Mutating a nanobody against DNA polymerase beta subunit

Target, bacterial DNA polymerase beta subunit (possibly a single domain): MGTYKEVAIEMTTLSTNTISTASPLDIQRIVEICRHYGVAMVGLFGSQARGTANAQSDIDLLVRFAAPTSLLKAIALEQELETALGRHVDLLTEAALNPYLRANIISDLRVLYEAI

Starting nanobody, numbered sequentially along the chain: EVQLVESGGGVVQPGGSLRLSCVASRIGYRLDNVAWYRQTPGNQRDWLATIFRSLPDAYADSVKGRFTVSRDNAKNTVYLQMNSLRPEDTALYYCRDLNDGYWGQGTLVTVSS

A model of the two together, with the target as the first chain:
């Protein structure tokens, strides 16, 4: 009869360890994909940047392209990021920000990569 | 304002190692997000790596596996460990604070016989 409780504890421990091993945000992959798309700056904002994110939180990214870039290319970048990360990505471009929203995003921005 | 200060550059033979350091000029200026760059004459500064206080590091393909960023929060210092150095690693090396965009003046690394 004690064997059943020990198995349940082990299953709970495995579940807890699985939750505790949930991947941190894959910064290396974000930067690699963004560089391939000609991004000059990528920064993290929102709950991920503030440290309030959980495993279900969206990934909020602000990008600046090195050259004028079509909406289609920006959508392709967002989709590739979502595929690579396995999570929903909200991709914003600096060109699309209104001045009020820009001020709020910039104050929380954690720049991951910037080309010179 | 704030200026970053790099140190640890020098002359080393191919295959050698160096460790660069990055500190802030102002006491109390916390280094959180720091990136390393290098520059050869006639070229733009190339990004090498970024270190964060609470996010995983990131590296350029050209240095991945040979260079490692690290930090000592007690000393408020960021490091770039460079191993298996090659002649093409010869450059002026800069650290940059990504929060506010401050730069250092650079430290020279020369890899030659």

All structures here, and every call on whether a mutation raises, lowers or preserves binding, are computed rather than measured.

Round 1. Once L98→I is introduced in the binder's CDR3, the predicted interaction weakens sharply. The leucine rests against target V111, while the isoleucine variant cannot be placed reliably on the target. Branching closer to the backbone may fit poorly in this setting. The starting design remains the template.

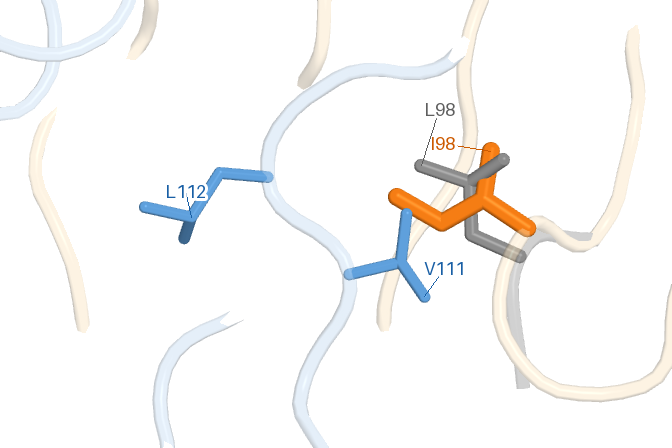
L98→I overlaid on the earlier pose near target V111 and L112, with the old side chain gray, the new one orange and target residues blue. These views use one predicted model apiece and draw its polar contacts as dashes; the text goes by what most predictions agree on, which may be fewer bonds.

Round 2. Against the template, the D57→S variant wins on predicted affinity. This CDR2 position only grazes target Q28 with either side chain, so direct contacts don't explain the gain. Shedding a charge at the edge of the interface may help. S57 is carried forward.

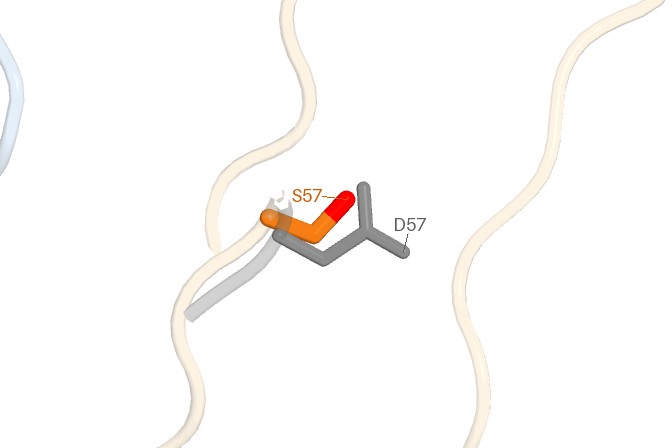
D57→S, with no target residue close enough to draw.

Round 3. The D100→Y variant is expected to associate about as readily as the template. Neither residue makes a lasting target contact from this CDR3 position, which probably explains why such a large chemical change matters so little. The template keeps D100.

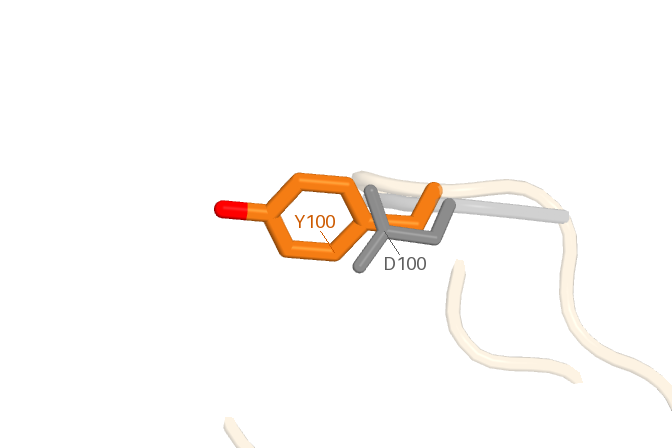
D100→Y, with no target residue within drawing range.

Round 4. Checked in silico, N33→D together with L98→I looks like an upgrade. In CDR1, N33 hydrogen-bonds to the backbone of target V111, whereas D33 forms a salt bridge with target R110. I98 keeps the contact with target V111 and adds Y113. Binder L55 also gains packing against target R110, and binder N99 picks up a hydrogen bond to the V111 backbone. Since L98→I alone does badly in round 1, its effect seems to depend on its surroundings. The salt bridge is a plausible source of the gain, but N33→D is not tested alone. Both mutations enter the template.

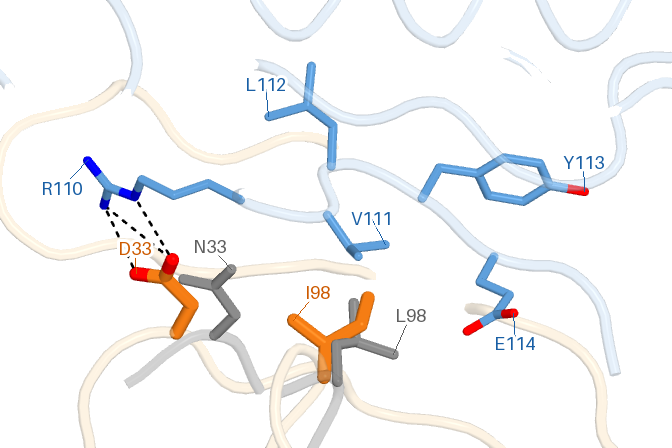
N33→D and L98→I beside target residues R110 through E114.

Round 5. With L55→P in CDR2, the modelled interaction becomes much weaker. Leucine lies against target I27 and R110, and the proline variant has no dependable binding pose. Proline has less reach and restricts the backbone, so it may both remove packing and distort the loop. L55 stays.

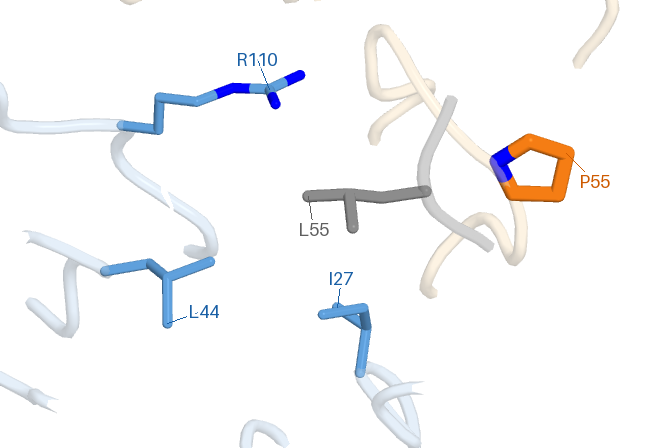
L55→P overlaid on the earlier pose near target I27, L44 and R110.

Round 6. The R96→S variant loses heavily to the template on predicted affinity. R96, in CDR3, makes a salt bridge with target E114, and without it no convincing complex emerges. Serine is short and neutral, so loss of the charge pair is the likely cause. R96 stays.

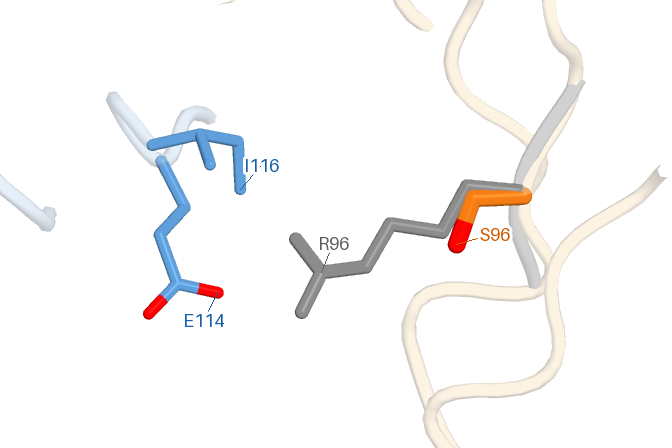
R96→S overlaid on the earlier pose near target E114 and I116.

Round 7. The N99→E variant is predicted to associate far less readily than the template. The CDR3 asparagine hydrogen-bonds to the backbone of target V111, while glutamate finds no stable partner. Binder R45 and I98 also lose their packing against target I116 and Y113 respectively, although binder K64 gains contact with target Q28. An amide can donate a hydrogen bond and a carboxylate cannot, which may account for the difference. N99 is kept.

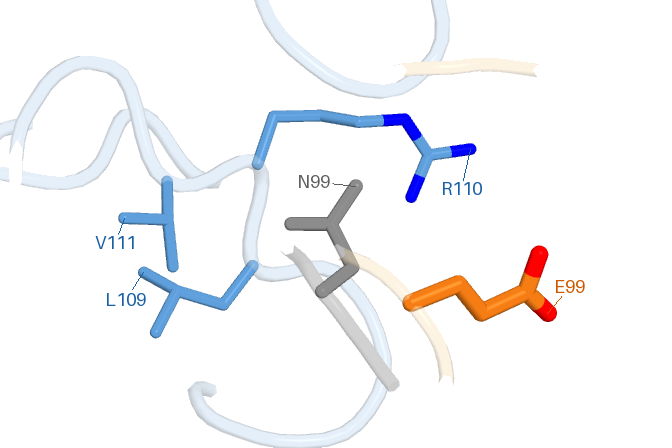
N99→E beside target L109, R110 and V111.

Round 8. By computation, N99→H looks like a downgrade. Histidine also fails to keep the bond to the target V111 backbone. Binder F52 trades target I27 for V111 and binder K64 gains target Q28, while binder R45 and L55 let go of target I116 and R110 respectively. Histidine can donate hydrogen bonds, so the two results at this position suggest that asparagine's size and geometry matter too. The template is unchanged.

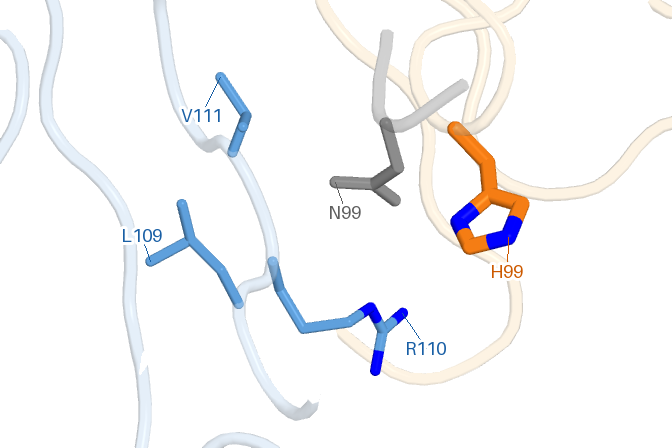
N99→H beside target L109, R110 and V111.

Round 9. Once D33→E and R96→K are introduced together, predicted binding drops steeply. The original residues form salt bridges with target R110 and E114 respectively, and the double mutant has no trustworthy pose. Both charges are conserved, so reach or shape probably matters at one or both sites, though the two effects can't be separated. Neither mutation is kept.

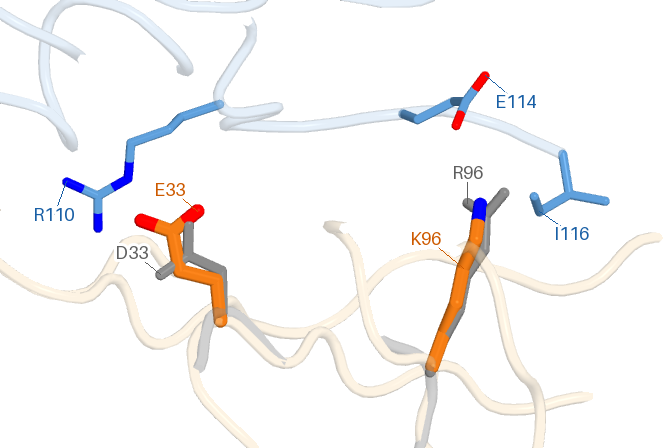
D33→E and R96→K overlaid on the earlier pose near target R110, E114 and I116.

Round 10. Against the template, L55→Y loses by a wide margin on predicted affinity. Leucine contacts target I27 and R110, whereas tyrosine contacts I27 and L44 and hydrogen-bonds to the backbone of target Q48. Meanwhile, binder A58 comes away from target V31. The larger ring may win its new contacts at the cost of how the rest of CDR2 sits. L55 remains.

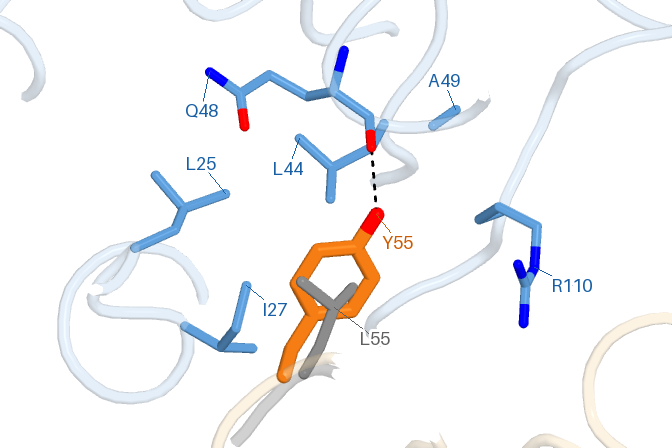
L55→Y among target residues including I27, L44, Q48 and R110.

Round 11. The L55→F variant is expected to associate less readily than the template. Phenylalanine retains leucine's contacts with target I27 and R110 and adds L44, so the contacts alone don't explain the loss. Aromatic bulk may be awkward here, with the longer tyrosine paying the larger penalty. The template again keeps leucine.

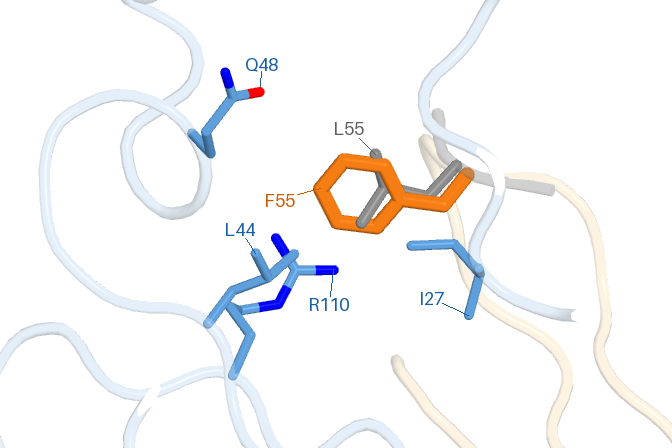
L55→F beside target I27, L44, Q48 and R110.

Round 12. Checked in silico, F52→L looks like an improvement. Both side chains sit against target I27 and L112 from CDR2. With leucine, binder T50 also packs against target L112, while binder L55 eases off target I27. A smaller hydrophobic residue may let this part of the binder settle closer to the target strand. L52 joins the template.

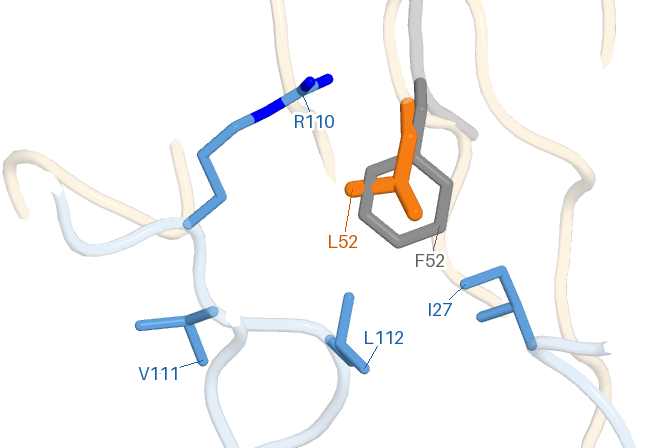
F52→L beside target I27, R110, V111 and L112.

Round 13. With L52→T in place, the modelled interaction weakens greatly. Leucine's packing against target I27 and L112 gives way to glancing contact with R110 and L112. Threonine is probably too short and polar for a hydrophobic patch that both leucine and phenylalanine can cover. L52 stays.

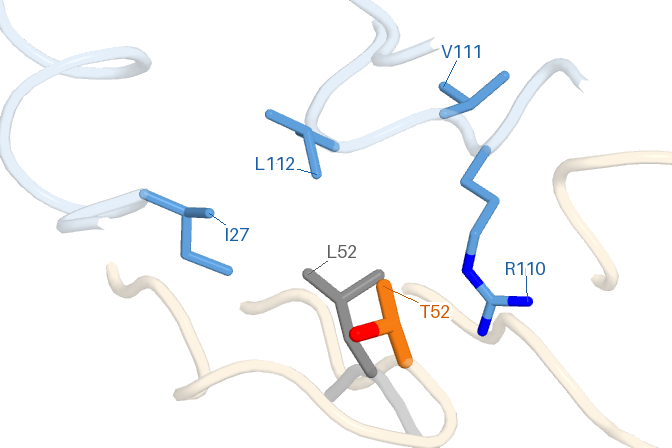
L52→T beside target I27, R110, V111 and L112.

Round 14. The I98→V variant roughly ties with the template on predicted affinity. Valine holds on to target V111 but no longer reaches Y113, and binder R45 loses its contact with target I116. Those two contacts therefore appear dispensable in this background. With nothing gained, the template keeps I98.

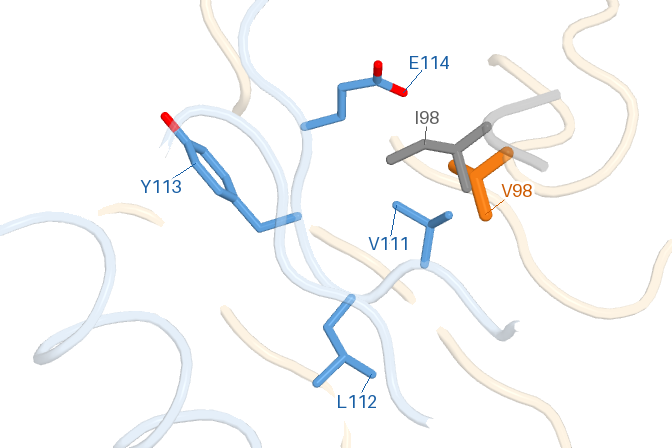
I98→V beside target residues V111 through E114.

Round 15. The S57→R variant is predicted to associate much less readily than the template. Serine only brushes target I27 and Q28, and arginine only brushes Q28, so the contacts offer little explanation. Since serine also beats aspartate, a small neutral residue may best suit the loop here. S57 remains.

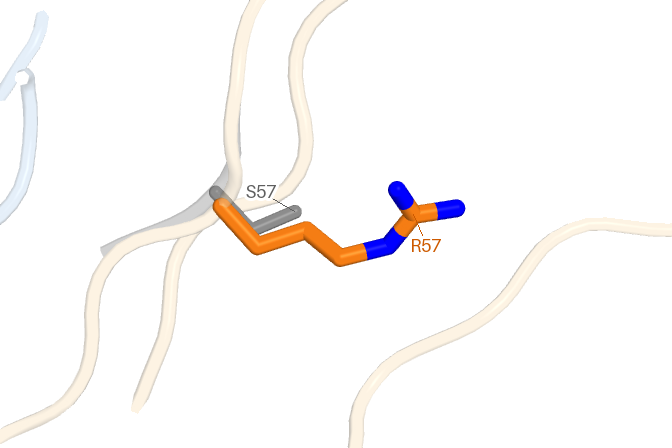
S57→R, with no target residue near enough to show.

Round 16. Computed again, now on the template carrying L52, L55→Y looks like a major downgrade. Leucine here just skims target I27, L44 and R110. Tyrosine packs against target L25, I27 and L44 and hydrogen-bonds to both the backbone and side chain of Q48, but binder P56 loses target I27. As in round 10, a CDR2 neighbor gives up a contact, which suggests that the ring displaces the loop. The mutation is dropped.

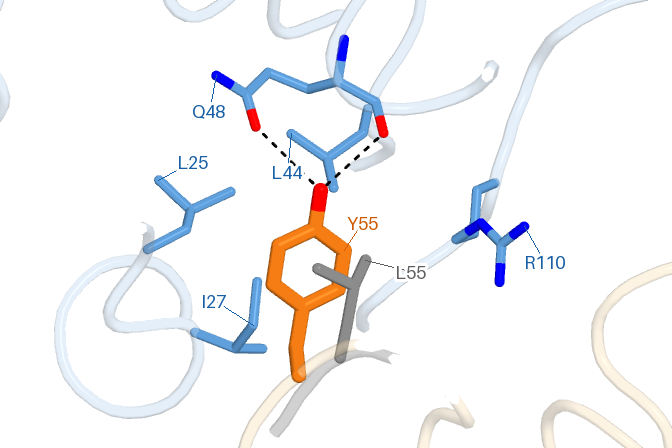
L55→Y beside target L25, I27, L44, Q48 and R110.

The best design is the one from round 12, which carries N33→D, F52→L, D57→S and L98→I and is predicted to bind far better than the starting nanobody.

Final sequence: EVQLVESGGGVVQPGGSLRLSCVASRIGYRLDDVAWYRQTPGNQRDWLATILRSLPSAYADSVKGRFTVSRDNAKNTVYLQMNSLRPEDTALYYCRDINDGYWGQGTLVTVSS

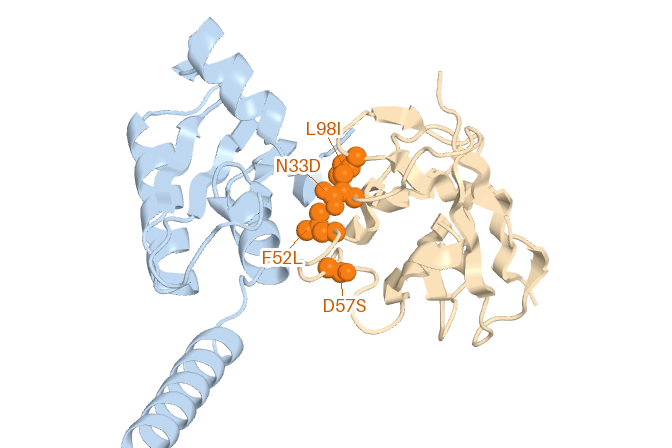
The whole final complex, with the target pale blue, the binder pale orange and the side chains that differ from the start as orange spheres.

The predictions favor a binder that follows the target's R110 to E114 strand, pairing binder D33 with target R110 and binder R96 with target E114. Between those salt bridges, they favor an asparagine at binder position 99 to bond with the target V111 backbone, and isoleucine or valine at 98 to cover V111, at least when D33 is present. In CDR2, they prefer a medium-sized hydrophobic residue at 52 against target I27 and L112, leucine at 55 and a small neutral residue at 57.

The modelled interface also uses framework residues that no round tests. Binder W47 covers target V31, R35 and Y113, binder Y37, R45 and W103 gather around target I116, and binder K64 pairs with target E32.

On the binder, the predictions argue against proline or aromatics at 55, threonine at 52, charge at 57, serine at 96, glutamate or histidine at 99, and swapping both D33 and R96 for their like-charged counterparts. Extra contacts from a bulkier side chain are not enough to raise predicted affinity, so check what its neighbors lose.